Q: The target is a PRC-barrel domain-containing protein from Streptomyces, and the sequence used may be just one domain of it: MADDLWSYSPTCGHRSGMDLAGWSVMATDGFVGRVDEHSEEAGDAHLVLDAGAWIFGRLLIPASAVVRCEPEERTIRLGLSRGQVEDAPQHLTETDRADRQYREDVAAYFVAAARARRSAAS
The starting binder is a nanobody, numbered straight along its chain: QVQLQESGGGLVAAGGSLRLSCAASGNLDSFARMGWYRQAPGKERELVASIQSNGTPGYADSVKGRFTISRDNAKNTVYLAMASLKPEDTAVYYCAAKERISKIPDEDIRNAGLYWGQGTQVTVSS

Folding the sequences together gives this model.
């Protein structure tokens, strides 16, 4: 069974057609920014996030990092700490966002971050 | 109080090279990101390049392949190596840095912990 980094968890409450632009993003230990853009395209679902370093670019957050969508609060909850979100690979332009190497770096980062969280919780 | 000091600007002929330096008064590891903006006369500041604390660089499309950002932890300095310079690169270049959000209250993460240098002039003659 393929684990799909670029898909929303079936239990997070995301529904097709939600407009997430401008929603608050909460890490496990606090606010980290707002959704700039997002996609629910199959096999490529993600958020684009301004995480406080907006003058330097944006972060690409795979949809699997989303633990909960809360429409009434307009809030996305991630399963990562603020530091983990902040350290994610950034991109400056939309061309950079589509770059294959950048996408591979993002994938590797979030896989490693998820493993680190499980180890700390053990 | 963080202080950022740029150096290395000057006058250079088109096709030439310069290396800008940004020395920080504190440890570079206290910043989540550092980088360079530039502002030409009559234009808005634009992001040129950035570097994450782990060394990962990013570049504006207009400078890709010509500019390289790097960091030297021992000297607490970030560099911008500029090659194949064009008259369009003429601008004041500003170093900028953003502190890690772990050091910033939740409600202030966007605006607080942001520092700018005074700028260094780069002039590329045709």
């Amino acid at each position: 069974m393929a684990d799909d980094l670029w898909s929303y968890s079936p239990t997070c409450g995301h529904r097709s057609g939600m407009d997430l632009a401008g929603w608050s993003v909460m890490a496990t230990d606090g606010f980290v920014g707002r959704v700039d853009e997002h996609s629910e395209e199959a096999g490529d679902a993600h958020l684009v996030l301004d995480a406080g370093a907006w003058i330097f670019g944006r972060l690409l957050i795979p949809a699997s990092a989303v633990v909960r969508c809360e429409p009434e609060e307009r809030t996305i909850r991630l399963g990562l700490s603020r530091g983990q979100v902040e350290d994610a690979p950034q991109h400056l332009t939309e061309t950079d966002r589509a770059d294959r190497q950048y996408r591979e770096d993002v994938a590797a980062y979030f896989v490693a971050a998820a493993r680190a969280r499980r180890s700390a919780a053990s | 109080q963080v202080q950022l000091q740029e150096s290395g600007g000057g006058l250079v002929a088109a096709g030439g090279s310069l290396r800008l330096s940004c020395a920080a008064s504190g440890n570079l590891d206290s910043f989540a990101r550092m980088g360079w903006y530039r502002q030409a006369p009559g234009k808005e500041r634009e992001l040129v390049a950035s570097i994450q604390s782990n060394g990962t660089p990013g570049y504006a499309d207009s400078v890709k392949g010509r500019f390289t950002i790097s960091r030297d932890n021992a000297k607490n300095t970030v560099y911008l190596a500029m090659a194949s310079l064009k008259p369009e690169d003429t601008a004041v270049y500003y170093c900028a840095a953003k502190e890690r959000i772990s050091k910033i209250p939740d409600e202030d993460i966007r605006n607080a912990g942001l520092y700018w240098g005074q700028g260094t002039q780069v002039t590329v003659s045709s």
How does this starting design sit on the target?

A: Everything here about structure and binding is computed, not measured in a laboratory. In the model, the nanobody's three variable loops (CDR1 to CDR3) cover a patch with a greasy part and a charged part. The target's Phe56 is the greasy hub: the binder's Arg33, Leu47, Ser50, Ala96 and Lys98 all pack on it, while Tyr37 and Leu114 pack on the neighbouring Ile55. On the charged side, the binder's Arg100 forms salt bridges with the target's Glu86 and Asp87, Asp106 with Arg82, Arg110 with Asp50, and Lys64 with Asp96.

Q: Take the mutations Ser102 to Glu and Arg110 to Leu, both in CDR3. Do they improve or worsen binding to the target?

A: They are predicted to improve it, so both are carried forward. Arg110 gives up its salt bridge with the target's Asp50 and its contacts with Trp54. Leu110 packs instead on Phe31, Arg34, Asp50 and Ala51. Ser102 had no steady contact, and Glu102 only grazes the target's Arg82. A plausible reason is that a nonpolar side chain suits the surface around Phe31 and Ala51, but the two mutations are not separated.

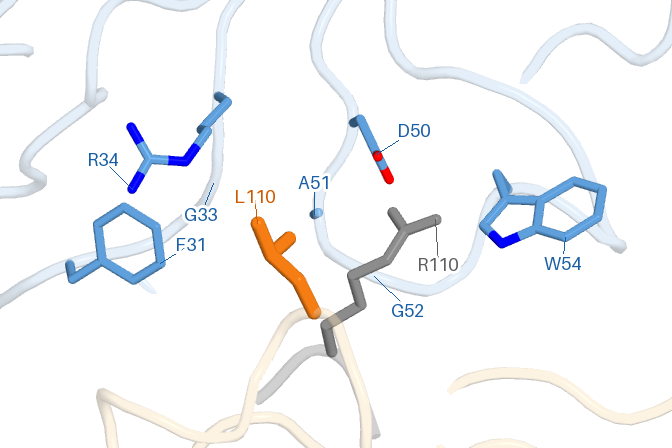
Arg110 to Leu in close-up, old side chain gray and new one orange, with target residues including Phe31, Arg34, Asp50, Ala51 and Trp54 in blue. Only one of the repeated predictions is pictured each time, with dashes for its possible hydrogen bonds; the discussion ignores those that don't recur across predictions.

Q: Rank Arg33 to Leu, in CDR1, against the best design so far. Which binds the target more strongly?

A: The best design so far is predicted to bind more strongly, and it stays in place. Its Arg33 packs on the target's Phe56 and Gln90, and hydrogen-bonds to Gln90 and to the backbone of Glu86. Leu33 keeps only the packing on Phe56. Since this is a single mutation, the likely cost is the lost polar contact: leucine's side chain cannot hydrogen-bond.

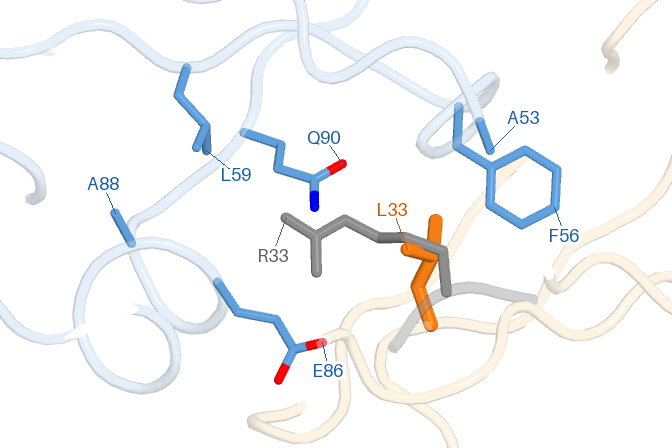
Arg33 to Leu beside target residues including Phe56, Glu86, Ala88 and Gln90.

Q: Characterise the binding outcome of Gly58 to Lys in CDR2 together with Leu110 to Val in CDR3.

A: Strongly impaired binding, by prediction; neither mutation is kept. Lys58 gains packing on the target's Gln90 and Leu92, where Gly58 barely reached Leu92. Val110, however, packs only on Gly52, losing Leu110's contacts with Phe31, Arg34, Asp50 and Ala51. The binder's Lys98 also loses its hydrogen bond to the backbone of Gly52. Valine is shorter than leucine, which may explain the lost packing, though the pair cannot be untangled.

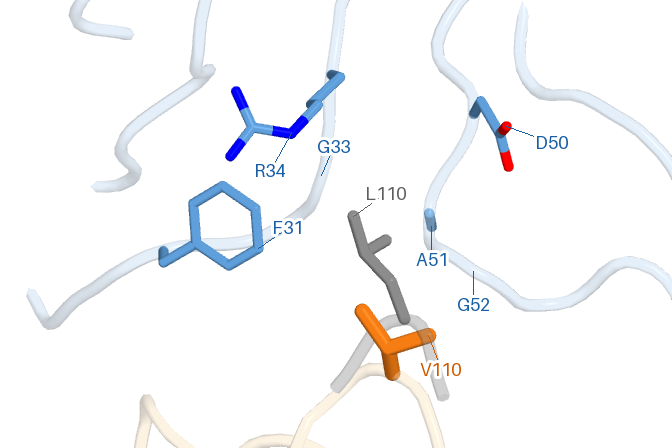
Leu110 to Val, with target residues including Phe31, Arg34, Asp50, Ala51 and Gly52.

Q: Statement: Ser50 to Lys in CDR2, with Glu102 to Asp in CDR3, would impair recognition of the target. True?

A: True; recognition is predicted to be much impaired, and the best design so far stands. Ser50 packs on the target's Phe56 and hydrogen-bonds to Gln90. Lys50 loses the Gln90 bond, packs on Phe56 and Leu92, and bonds to the backbone of Phe56. Asp102 packs on Arg82 and Gly83. Nearby, the binder's Arg33 drops its bond to Gln90 and forms a salt bridge with Glu86. A long, charged side chain probably disturbs this spot, but the blame may be shared.

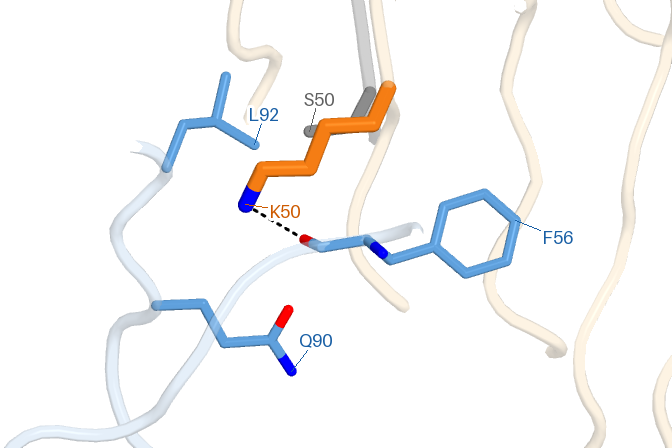
Ser50 to Lys, with the target's Phe56, Gln90 and Leu92.

Q: Could a candidate with Ser53 to Asp in CDR2 and Arg100 to Trp, Ile101 to Ser and Leu110 to Phe in CDR3 weaken the interaction with the target?

A: Yes, it is expected to weaken it greatly, and none of the four is kept. Before the change, Arg100 has salt bridges with the target's Glu86 and Asp87, Ile101 packs on Val32, Arg82 and Glu86, and Leu110 packs around Phe31. Ser53 only brushes Asp87. The model gives no reliable placement for the new side chains, so contacts cannot say which mutation does the harm.

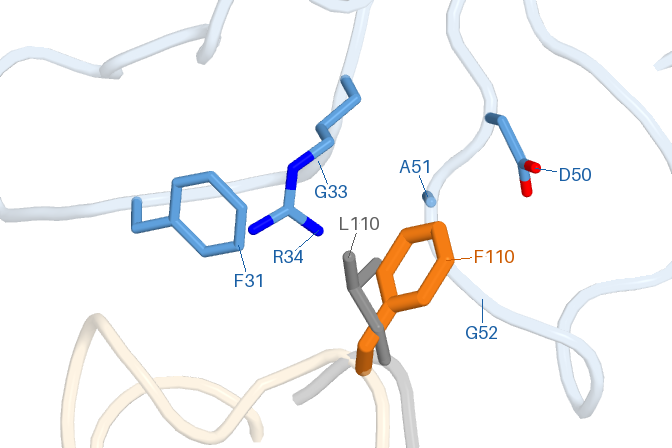
Leu110 to Phe, with target residues including Phe31, Arg34, Asp50 and Ala51.

Q: Do Gly35 to Arg in CDR1, Ser53 to Leu in CDR2, and Ile101 to Phe and Leu110 to Met in CDR3 together improve or worsen binding?

A: They are predicted to worsen it by a large margin; the best design so far is unchanged. Gly35 lies near the target's Phe56 with little contact, whereas Ile101 and Leu110 are well packed at the interface. Again the new side chains cannot be placed with confidence, so the loss has no contact-level explanation and belongs to the group.

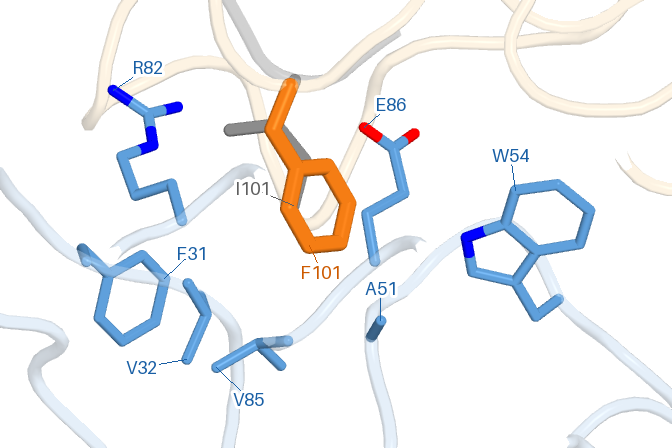
Ile101 to Phe, with target residues including Phe31, Val32, Arg82 and Glu86.

Q: Rank Ala96 to Met, in CDR3, against the best design so far. Which binds more strongly?

A: The best design so far, by a large predicted margin, so Ala96 stays. Both side chains pack on the target's Phe56. With Met96, though, the binder's Tyr37 loses its packing on Ile55 and its hydrogen bond to that residue's backbone, and Lys98 loses its bond to the backbone of Gly52. The larger methionine probably crowds its neighbours, and this mutation was tried alone.

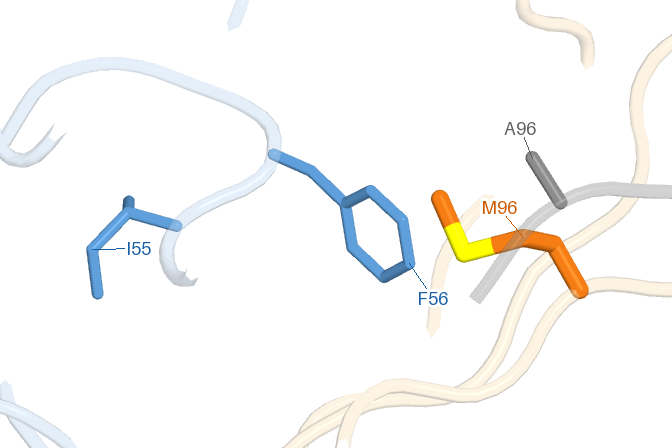
Ala96 to Met, with the target's Ile55 and Phe56.

Q: Characterise the outcome of Gln52 to Met and Ser53 to Lys in CDR2 with Ile101 to Lys and Asp106 to Val in CDR3.

A: Severely impaired binding, according to the prediction; nothing is carried forward. Gln52 packs on the target's Gln90 and hydrogen-bonds to the backbones of Ala88 and Gln90, and Asp106 has a salt bridge with Arg82. Met52 and Val106 could not keep those polar roles, which may contribute. The new arrangement is not modelled reliably, so no single mutation can be blamed.

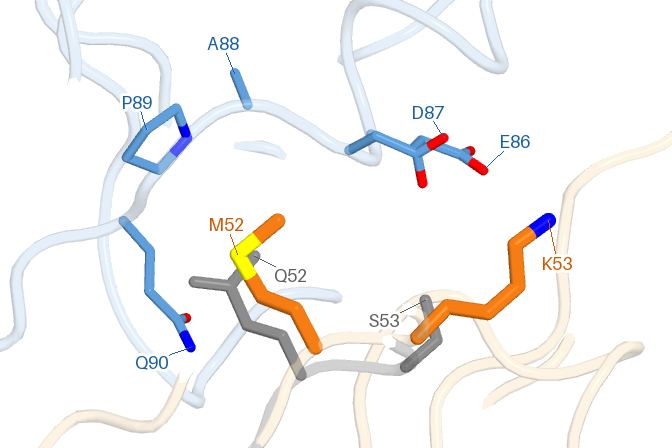
Gln52 to Met and Ser53 to Lys, with target residues including Glu86, Asp87, Ala88 and Gln90.

Q: Statement: Arg33 to Thr in CDR1, Thr56 to Tyr in CDR2, and Lys98 to Arg and Ile109 to Val in CDR3 would impair recognition. True?

A: Not true; recognition is predicted to improve, and all four join the best design so far. Thr56 had no steady contact, whereas Tyr56 packs on the target's Pro89, Tyr102 and Asp105 and hydrogen-bonds to Asp105. Thr33 keeps the bond to Gln90 and the packing on Phe56. Arg98 moves to Trp54, and Val109 packs on Phe31, Val32 and Trp54. Tyrosine's added aromatic and polar contact is a likely contributor, but this candidate alone cannot prove it.

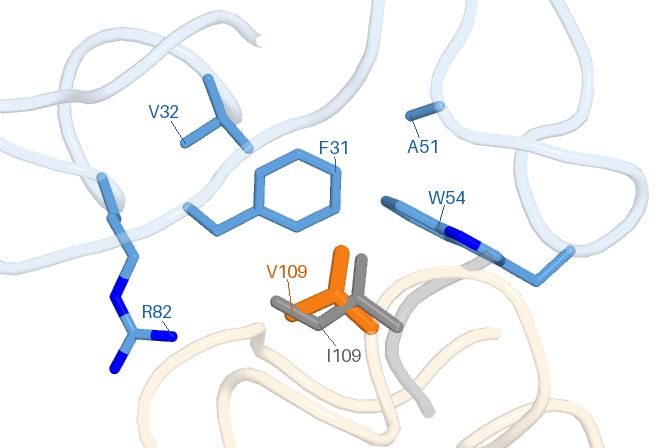
Ile109 to Val, with target residues including Phe31, Val32, Trp54 and Arg82.

Q: Could Gly58 to Asn, in CDR2, weaken the interaction with the target?

A: Unlikely; it is predicted to strengthen it, and Asn58 is carried forward. Gly58 barely met the target's Leu92. Asn58 packs on Leu92 and hydrogen-bonds to the backbone of Gln90. The binder's Arg98 also gains bonds to the backbones of Ala51 and Gly52. A compact polar side chain seems to suit this edge, offering a hydrogen bond that glycine has no side chain to make.

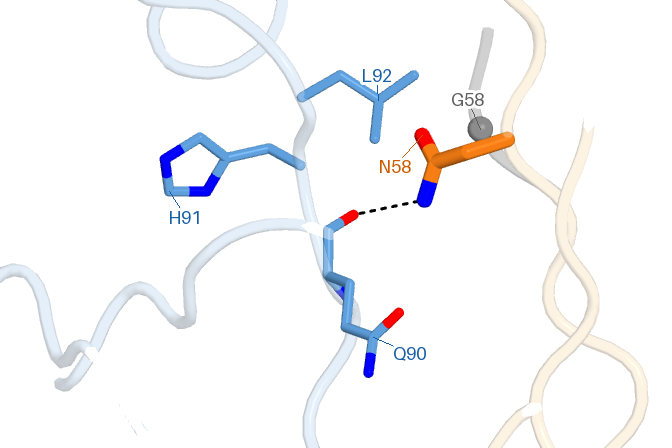
Gly58 to Asn, with the target's Gln90, His91 and Leu92.

Q: Does Tyr56 to Thr, which restores the original CDR2 residue, improve or worsen binding?

A: It is predicted to worsen it greatly, so Tyr56 stays. Thr56 has no steady contact, giving up Tyr56's packing on the target's Pro89 and Asp105 and its hydrogen bond to Asp105. The binder's Gln52, Asn54 and Arg98 each lose a backbone-directed bond too. Because this is a lone mutation, it isolates the value of Tyr56, probably owed to its larger, aromatic side chain.

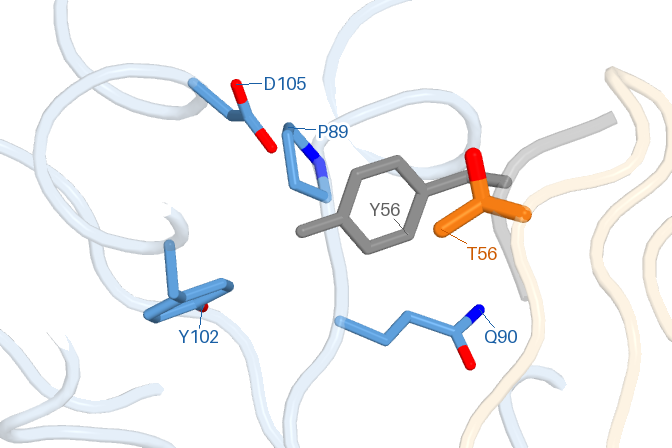
Tyr56 to Thr, with the target's Pro89, Gln90, Tyr102 and Asp105.

Q: Rank a candidate with four CDR3 mutations, Ala97 to Val, Glu102 to Asp, Asp106 to Asn and Leu114 to Trp, against the best design so far.

A: The best design so far is predicted to bind more strongly, and it is kept. Asn106 still hydrogen-bonds to the target's Arg82 and the backbone of Phe31, but the salt bridge with Arg82 is gone. Trp114 adds Phe56 to its packing on Trp54 and Ile55. Val97 and Asp102 make no steady contact. Losing the negative charge at 106 may matter, though the four cannot be separated.

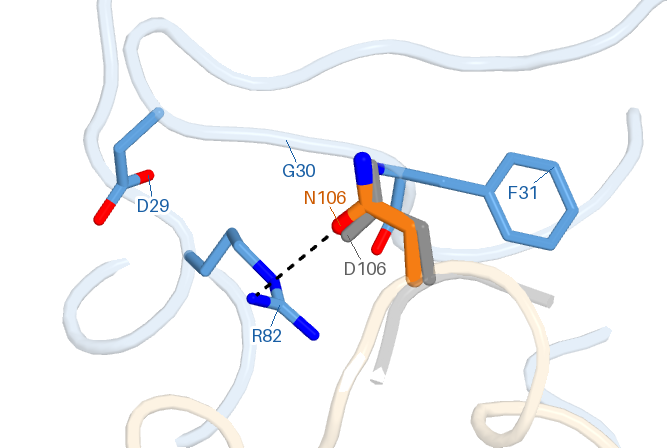
Asp106 to Asn, with the target's Asp29, Gly30, Phe31 and Arg82.

Q: Characterise the outcome of Gly35 to Ala in CDR1 with Leu114 to Arg in CDR3.

A: Impaired binding is predicted, and the best design so far remains. Leu114 packs on the target's Trp54 and Ile55; Arg114 packs only on Phe56. Ala35 now packs on Phe56 as well, while the binder's Tyr37 loses its packing and hydrogen bond at Ile55. A charged arginine is probably a poor match for this greasy pocket, but Ala35 may share the cost.

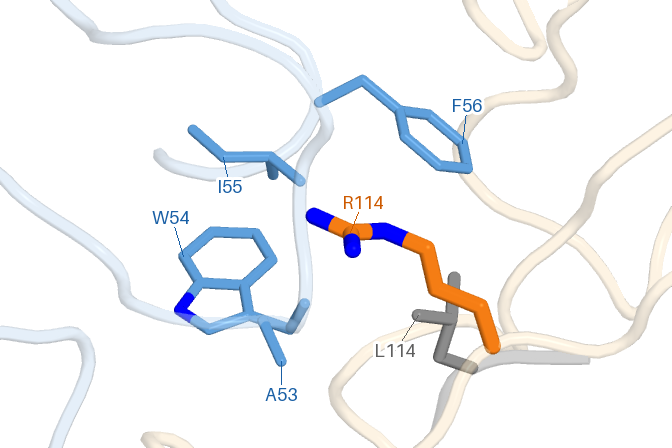
Leu114 to Arg, with the target's Ala53, Trp54, Ile55 and Phe56.

Q: Statement: Thr33 to Ser in CDR1 with Ser50 to Asn in CDR2 would impair recognition. True?

A: True, recognition is predicted to be impaired; neither is adopted. Yet Ser33 keeps Thr33's packing on the target's Phe56 and its bond to Gln90, and Asn50 adds hydrogen bonds to Gln90 and the backbone of Phe56. The binder's Gln52 does lose its bond to the backbone of Glu86. On balance, the contacts don't explain the result.

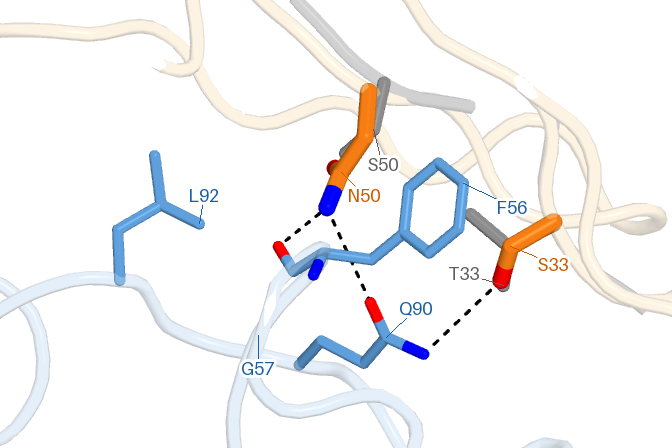
Thr33 to Ser and Ser50 to Asn, with the target's Phe56, Gly57, Gln90 and Leu92.

Q: Could Met34 to Trp and Gly35 to Ile in CDR1, Gln52 to Thr in CDR2 and Glu102 to Trp in CDR3 weaken the interaction?

A: Yes, it likely weakens it by a wide margin, so the best design so far holds. Gln52 hydrogen-bonds to the backbones of the target's Glu86, Ala88 and Gln90; Thr52 keeps only packing on Gln90, perhaps because it is shorter. Ile35 packs on Phe56, Trp102 packs on Gly83, and Trp34 finds no steady contact. The binder's Tyr37 again loses Ile55. The damage cannot be divided among the four.

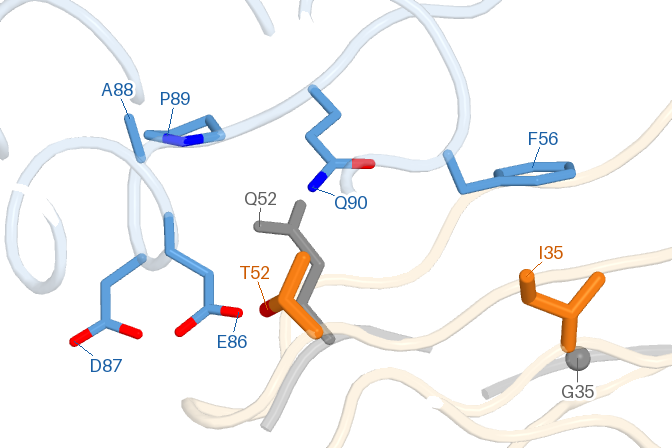
Gly35 to Ile and Gln52 to Thr, with target residues including Phe56, Glu86, Ala88 and Gln90.

Q: Do Met34 to Phe in CDR1, Asn58 to Tyr in CDR2, and Arg100 to His and Asp106 to Ile in CDR3 improve or worsen binding?

A: They are predicted to worsen it, and none is carried forward. Tyr58 packs on the target's His91 and Leu92 but loses Asn58's bond to the backbone of Gln90. His100 keeps contact with Glu86 but not Asp87. Ile106 barely meets Phe31 and Arg82, and Phe34 still only skims Phe56. Uncharged isoleucine cannot replace aspartate's salt bridge with Arg82, a likely but unisolated part of the loss.

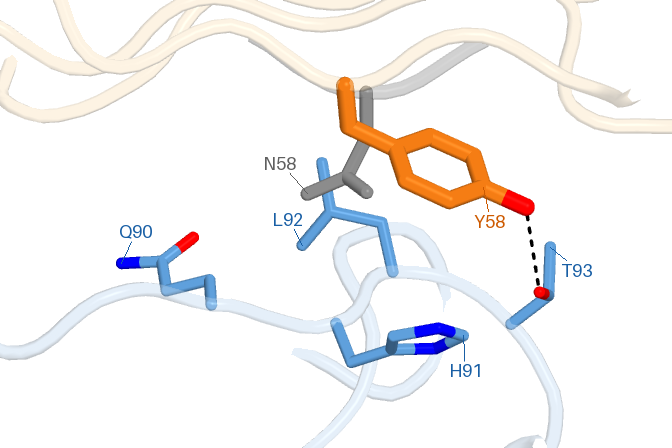
Asn58 to Tyr, with the target's Gln90, His91, Leu92 and Thr93.

Q: Rank Arg100 to Tyr, in CDR3, against the best design so far. Which binds more strongly?

A: Neither; they are predicted to be about equal, and Arg100 is retained. Tyr100 only touches the target's Glu86 lightly, giving up salt bridges with Glu86 and Asp87. At the same time, the binder's Glu102 no longer sits close to the like-charged Glu86. Less repulsion may offset the lost attraction.

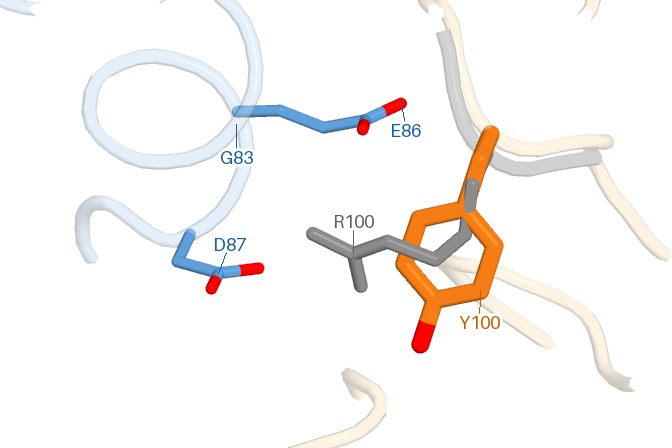
Arg100 to Tyr, with the target's Gly83, Glu86 and Asp87.

Q: Which design is the overall best, and what does it say about this target?

A: It is the candidate completed by Gly58 to Asn, predicted to bind far more strongly than the starting design. It carries Thr33, Tyr56, Asn58, Arg98, Glu102, Val109 and Leu110, and its sequence is: QVQLQESGGGLVAAGGSLRLSCAASGNLDSFATMGWYRQAPGKERELVASIQSNGYPNYADSVKGRFTISRDNAKNTVYLAMASLKPEDTAVYYCAARERIEKIPDEDVLNAGLYWGQGTQVTVSS

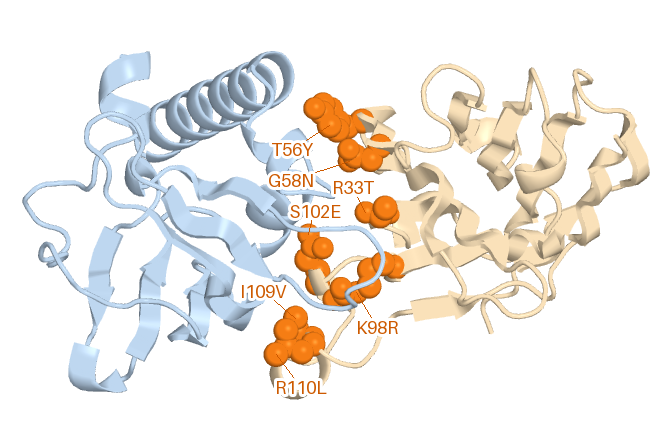
The whole final complex, target pale blue and binder pale orange, with side chains that differ from the start as orange spheres.

Q: What, then, does this target want from a binder?

A: The predictions favor an aromatic residue with a polar end at position 56: Tyr56 reaches the target's Pro89 and Asp105, and its removal alone is very costly. At 58 they favor compact, polar Asn, which bonds to the backbone of Gln90; Lys and Tyr came in losing groups. Position 33 should stay polar, since Leu alone does worse.

Around the target's Phe56, small residues look best. Ala96 should not grow to Met, and Ser50 is the safest choice there, though Lys and Asn were tried only in company. Leu110 and Leu114 supply greasy contact with Phe31, Trp54 and Ile55, and every group that replaced either one lost ground. Gln52, Ile101 and Asp106 also appear worth keeping for their contacts with Gln90, Glu86 and Arg82, again on grouped evidence.

Position 100 is more forgiving, as Tyr matches Arg. What to avoid, then, is bulk beside Phe56, charge in the greasy pocket around Ile55, and any change that costs Tyr56 or the hydrogen bonds along Ala88 to Gln90.